# Mutating a minibinder against a Salinimonas porin family protein

The target was a porin family protein from Salinimonas. Its binding site spanned strands and loops, with a hydrophobic patch accompanied by acidic residues.

Target sequence: MKRMLVAAAITTFSMNAFSAQTFSNGPTWDFVEAGYSKADVDDIDIFEPSGINLEGSVSVGENFFVNGAYRNLSDEEMTVELELSQLSLGVGYRYGMTKSTDLFAAVSFENLNAEAKLDGDSFVEGDENGFGVAIGVRSMVIDQLELSAQVKQIELDETSTTGFEAGINYYFTPALAIGATYEDRDEFTFTGAHLRYAF

Starting binder, a helical design of 88 residues: SNEEMKEYIKKPANFLIMLLEGYREVIKRLFAKLGYYKRMEEFEAYVNKKIAQIEALLDQEQFEEVFARLTVLSKEMTAEEAELKAQL

Structure prediction before any mutation:
């Protein structure tokens, strides 16, 4: 249900959105994006879960933003199925370090879910809630090209995990971009590509 | 080929073993939350013994028995988790 509602909302918004924006000096914090990502797990080379990656951000005033992200990845080998998902909902603060570069910090609610099935039956599953704290940078290195990096620590009930993410976005117009991401978090490496609509 | 098929089967089995080792640690935390340290040690020893038996069967390439025992162990561990969570 959550996945269908999030996907429906993004699709509906994208279908009705307009672009009247011009290129600006700094990165936009008003956007939605959708794409695909895949995960590689250290020492386990038979599974390469892949699936949808959704993200959105809305600016609140001059320096605050609200963001959300959802990722659902799956793979199957033999009769073993693996599904991984992550939902993030957060708020953050941006600081204009230069006209083209923003520093940011954010806090988020995090839900991480993983399930493995054998012969269609659940074999192991885990669902954890926690919170995340991130710091990072987004920079328009030229008018159409954005580079980004962040470090995010997710605190769960009994454990924590720290990840690094880097991204690139190329804006064909002020409203439309294609991008790619790389994330390294403990045993997982995530890579992905997406389409972004800035509003 | 026969060797390619064996490797194709061994990888999912090893992945499931790794998952149960992680699940063992999750369940150990539930024992600790409830203060059941002796039971935690007994549980860990039981799971480790079963995993070692499964690994030996995997080395002997008895794949059907490996998956059957993995399924049984998974269900035993799930039942233990459910019992512990009912007490939290």
């Amino acid at each position: 249900m959550k996945r269908m509602l999030v996907a429906a909302a993004i699709t509906t918004f994208s279908m009705n959105a307009f672009s009247a924006q011009t290129f600006s000096n700094g990165p936009t914090w008003d956007f939605v994006e959708a794409g695909y990502s895949k995960a590689d797990v250290d020492d386990i080379d038979i599974f390469e879960p892949s699936g949808i990656n959704l993200e959105g951000s809305v600016s609140v005033g001059e320096n605050f933003f609200v963001n959300g992200a959802y990722r659902n990845l799956s793979d199957e080998e033999m009769t073993v199925e693996l599904e991984l998902s992550q939902l993030s909902l957060g708020v953050g603060y941006r600081y204009g370090m230069t006209k083209s570069t923003d520093l940011f910090a954010a806090v988020s609610f995090e839900n991480l879910n993983a399930e493995a099935k054998l012969d269609g039956d659940s074999f192991v599953e885990g669902d954890e809630n926690g919170f995340g704290v991130a710091i990072g940078v987004r920079s328009m290195v030229i008018d159409q090209l954005e580079l980004s990096a962040q470090v995010k620590q997710i605190e769960l009930d009994e454990t924590s995990t720290t990840g690094f993410e880097a991204g690139i976005n190329y804006y064909f117009t002020p409203a439309l971009a294609i991008g790619a991401t790389y994330e390294d978090r403990d045993e997982f490496t995530f890579t992905g590509a997406h389409l972004r609509y800035a509003f | 080929s026969n060797e390619e098929m064996k490797e194709y089967i061994k990888k999912p089995a090893n992945f499931l073993i790794m998952l149960l080792e992680g699940y063992r640690e999750v369940i150990k935390r539930l024992f600790a939350k409830l203060g059941y340290y002796k039971r935690m040690e007994e549980f860990e020893a039981y799971v480790n013994k079963k995993i070692a038996q499964i690994e030996a069967l995997l080395d002997q390439e008895q794949f059907e028995e490996v998956f059957a025992r993995l399924t049984v162990l998974s269900k035993e561990m799930t039942a233990e988790e459910a019992e512990l969570k009912a007490q939290l």

All structures and binding effects described here were computed, and none was measured in an experiment.

## Step 1: F to Y at position 15

The binder bearing F to Y at position 15 was predicted to bind less well than the starting design. In the binder's first helix, F15 lay against target I44, F47, V80 and L82. The variant could not be placed reliably, but its added hydroxyl may have been costly to bury among nonpolar residues. F15 was retained.

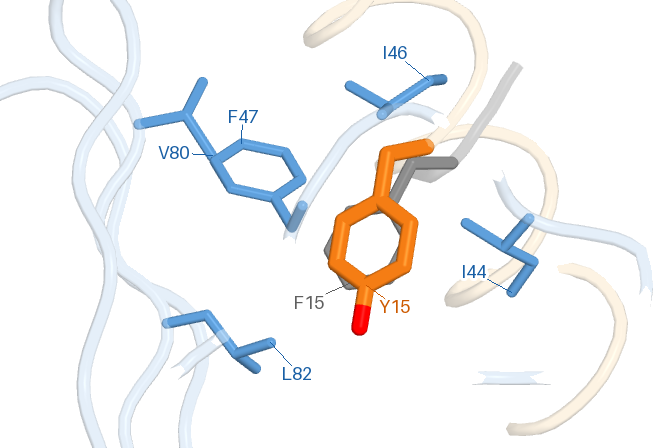
F (gray) to Y (orange) at binder position 15, with target I44, I46, F47, V80 and L82 in blue. Only one of the repeated predictions is pictured each time, with dashes for its possible hydrogen bonds; the text goes by what most predictions agree on, which may be fewer bonds.

## Step 2: Y to F at position 8 and L to W at position 20

Y to F at position 8, together with L to W at position 20, seemed to hurt predicted binding. Binder Y8 had rested on target M78, and binder L20 on target F123. Tryptophan may have been too bulky, but no dependable pose emerged and neither mutation was tested alone. Both were dropped.

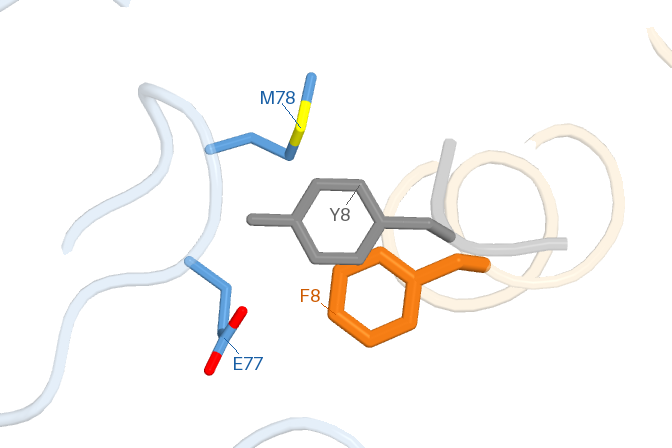
Y to F at position 8, overlaid on the earlier design's pose, with target E77 and M78.

## Step 3: Y to K at position 8

According to the prediction, the variant with Y to K at position 8 bound better than the starting design. Lysine only grazed target M78, where tyrosine had packed, so the contacts did not explain the gain. A positive charge near target E77 may have helped. This became the best design so far.

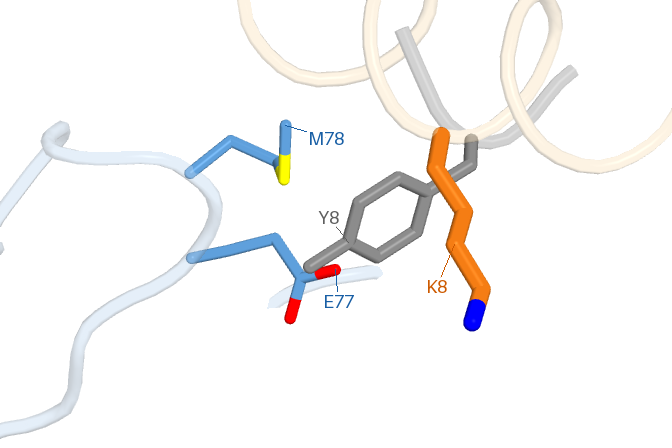
Y to K at position 8, with target E77 and M78.

## Step 4: F to W at position 15

With F to W at position 15, predicted affinity slipped. Phenylalanine had nestled among target I44, I46, F47, V80 and L82, whereas the variant's placement was uncertain. The larger ring perhaps fitted this cluster poorly, and it was rejected.

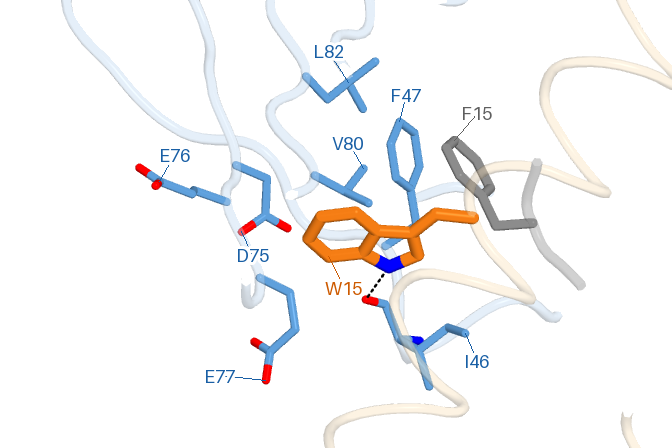
F to W at position 15, with target residues including I46, F47, V80 and L82.

## Step 5: L to W at position 19

The binder carrying L to W at position 19 was expected to hold the target far more weakly than the best design so far. Leucine had only brushed target A116 and V124, yet the variant found no convincing pose. Light contact apparently did not mean room for a large ring. L19 stayed.

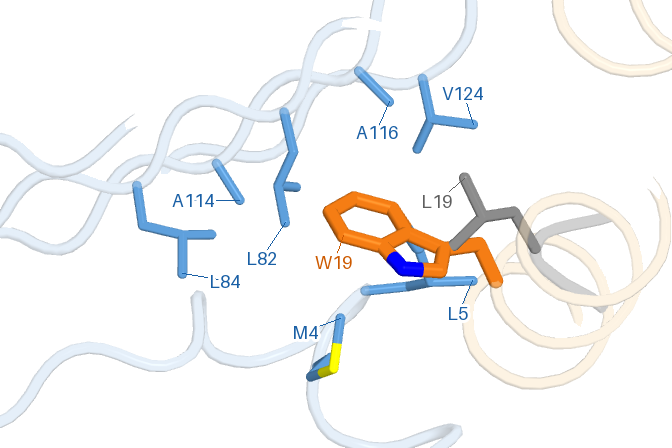
L to W at position 19, with target residues including L82, A116 and V124.

## Step 6: P to V at position 12

P to V at position 12 seemed to help predicted binding greatly. In the best design so far, proline contacted target M78; valine also reached I46 and V80, as proline had in the starting design. Binder K8 now settled against target E77 and M78, forming a salt bridge with E77.

Proline lacks the backbone NH needed for helical hydrogen bonding, so valine may have steadied the first helix while supplying a branched nonpolar surface. The mutation was carried forward.

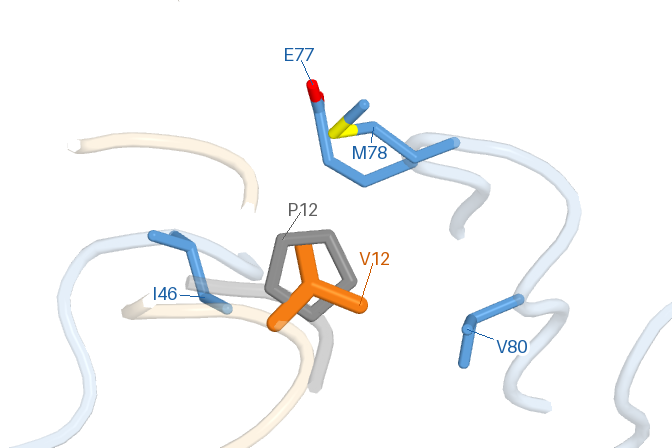
P to V at position 12, with target I46, E77, M78 and V80.

## Step 7: L to A at position 19 and F to R at position 67

In the prediction, the variant with L to A at position 19 and F to R at position 67 bound about as well as the best design so far. Alanine lost leucine's contact with target F123 and only skimmed V124. In the third helix, arginine exchanged packing against target L118 for a salt bridge with D119. Binder M5, V12 and F15 gained contacts with target M78, E77 and V80, respectively. Gains and losses may have cancelled, and the pair was set aside.

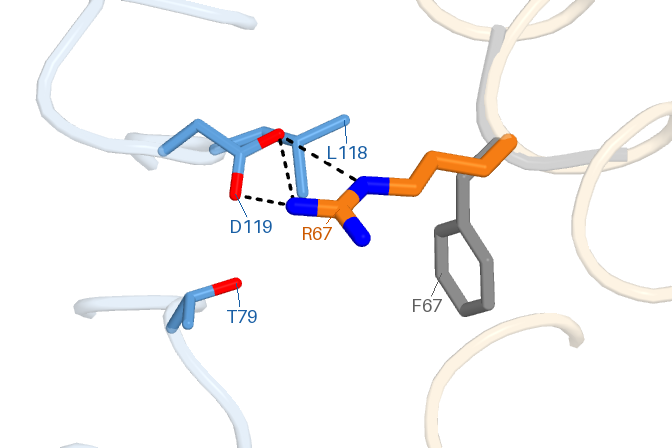
F to R at position 67, with target T79, L118 and D119.

## Step 8: K to R at position 8 and E to D at position 25

After K to R at position 8 and E to D at position 25, computed affinity was roughly preserved. Arginine kept the salt bridge to target E77 without lysine's packing against E77 and M78, suggesting that charge mattered most. Neither acid at binder position 25 engaged the target consistently. Neither mutation was kept.

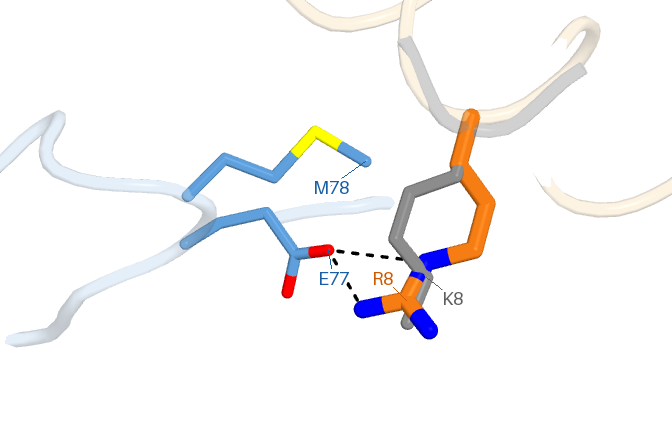
K to R at position 8, with target E77 and M78.

## Step 9: L to V at position 20

The binder bearing L to V at position 20 was predicted to stick less well than the best design so far. Both side chains touched target F123, so contacts alone did not explain the loss. The shorter valine may have covered the ring less fully. Leucine remained.

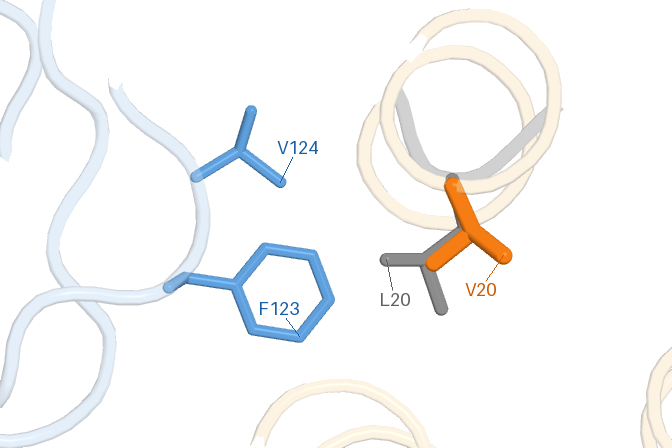
L to V at position 20, with target F123 and V124.

## Step 10: I to V at position 9

I to V at position 9 looked neutral for modelled binding. Both residues leaned on target M78, suggesting that isoleucine's extra carbon added little. The mutation was not adopted.

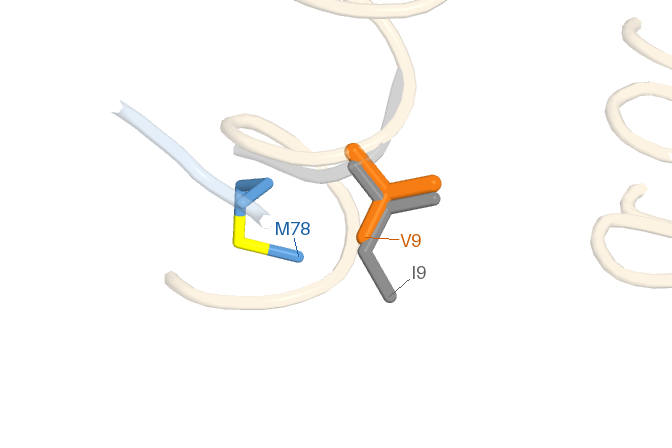
I to V at position 9, with target M78.

## Step 11: F to W at position 15, with V12 present

According to the prediction, the variant with F to W at position 15 bound far worse than the best design so far. Tryptophan retained phenylalanine's contacts with target I44, F47 and L82 and added I46, V80 and A116. That wider reach did not account for the loss, which may have reflected crowding or burial of the ring's polar NH. F15 again stayed.

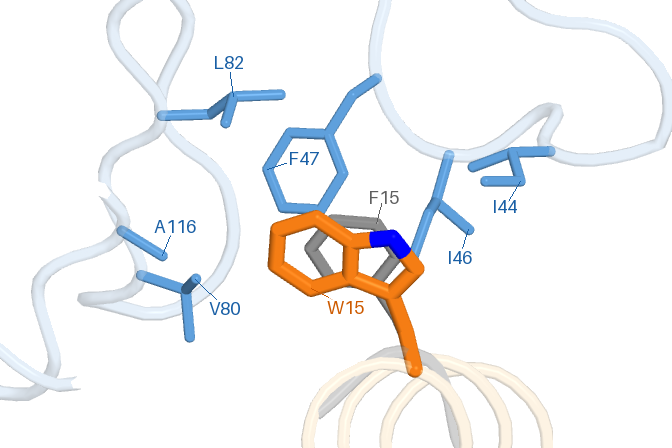
F to W at position 15, with target I44, I46, F47, V80, L82 and A116.

## Step 12: L to W at position 70

With L to W at position 70, predicted affinity fell sharply. Leucine had met target F123 from the binder's third helix. The variant had no trustworthy pose, so crowding around that ring was only a possible cause. It was discarded.

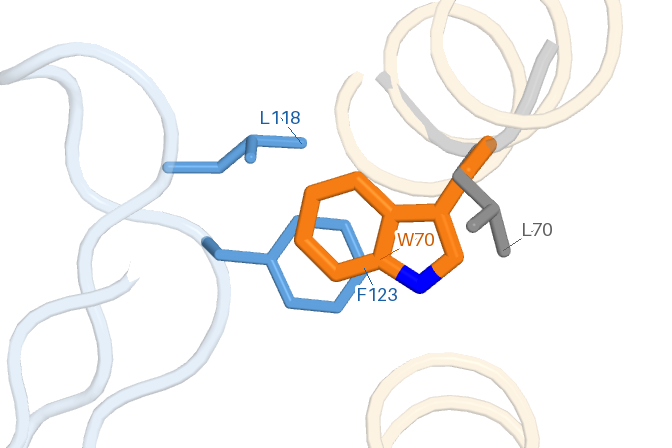
L to W at position 70, overlaid on the earlier design's pose, with target L118 and F123.

## Step 13: V to R at position 26 and F to R at position 67

The binder carrying V to R at position 26 and F to R at position 67 was expected to bind more tightly than the best design so far. Binder V26 had made no lasting contact, whereas R26 hydrogen-bonded to the backbone of target E125. Binder R67 again traded contact with target L118 for a salt bridge to D119.

Long, positive side chains plausibly suited these acidic surroundings, although neither mutation was tested alone. Both were carried forward.

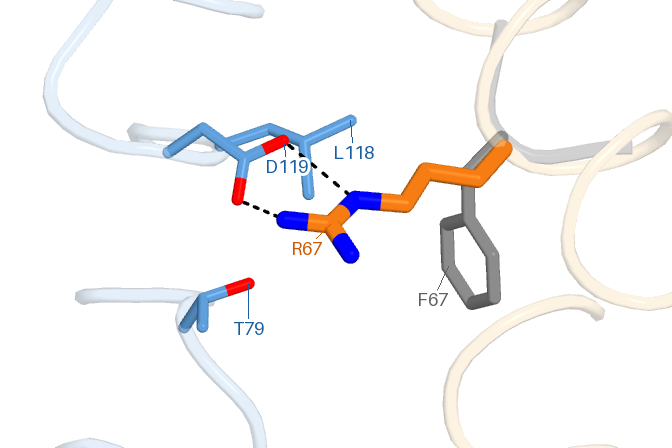
F to R at position 67, with target T79, L118 and D119.

## Step 14: L to Y at position 16 and S to H at position 74

L to Y at position 16, combined with S to H at position 74, appeared to hurt predicted binding severely. Binder L16 had fitted among target V80, L118 and F123, while binder S74 touched F123 and hydrogen-bonded to its backbone. Either new ring could have disrupted this arrangement, but the variant's position was unresolved. Both mutations were dropped.

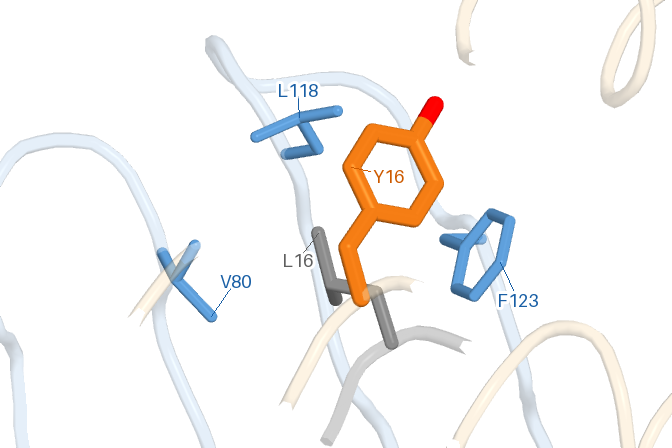
L to Y at position 16, with target V80, L118 and F123.

## Step 15: K to R at position 11

As modelled, the variant with K to R at position 11 bound much like the best design so far. Both residues formed a salt bridge with target D45 and lay against I46, so either seemed adequate. Lysine was retained.

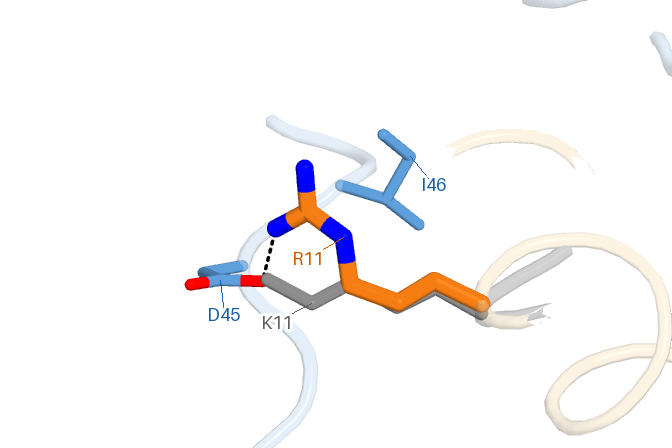
K to R at position 11, with target D45 and I46.

## Step 16: K to S at position 33

After K to S at position 33, predicted affinity was essentially preserved. Lysine had formed salt bridges with target D157 and E158 in the starting design, but by now only grazed E158. Serine made no persistent contact, so probably little was lost. The mutation was not kept.

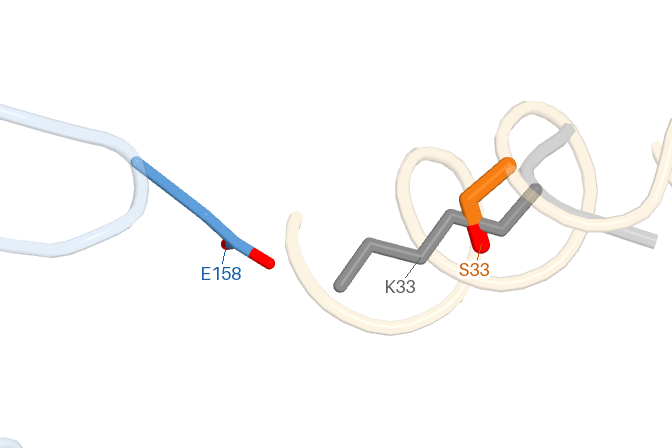
K to S at position 33, with target E158.

## The resulting design

The best design overall came from step 13 and was predicted to bind far better than the start. It combined Y to K at position 8, P to V at position 12, V to R at position 26 and F to R at position 67.

Final sequence: SNEEMKEKIKKVANFLIMLLEGYRERIKRLFAKLGYYKRMEEFEAYVNKKIAQIEALLDQEQFEEVRARLTVLSKEMTAEEAELKAQL

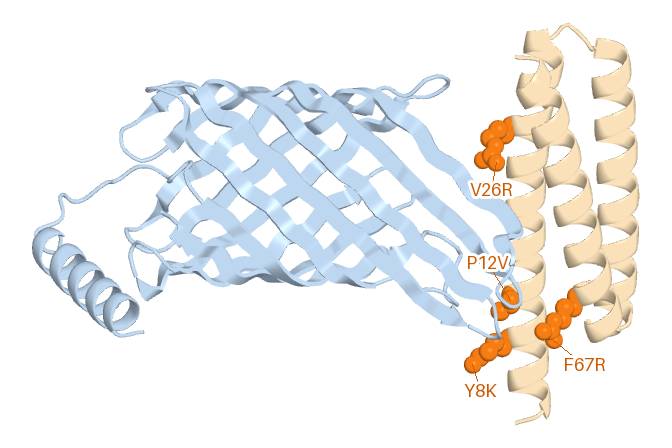
The final complex, with the target pale blue, the binder pale orange and side chains that differ from the start as orange spheres.

## What this target wants from a binder

The predictions favored a closely fitted hydrophobic center. Binder V12, which brought the largest gain, met target I46, M78 and V80, while binder F15 met target I44, F47 and L82. Binder leucines 16, 19, 20 and 70 surrounded target F123, whose backbone hydrogen-bonded to the binder's small S74.

Around this center, they favored positive side chains: lysine or arginine at positions 8 and 11 for target E77 and D45, and arginines at 26 and 67, taken together, for the target's E125 backbone and D119. Positions 9 and 33 tolerated smaller residues.

The predictions argued against proline at binder position 12, tyrosine at 15, valine at 20, and tyrosine at 16 paired with histidine at 74. Most consistently, they disfavored tryptophan at 15, 19 or 70, even where it touched more of the target.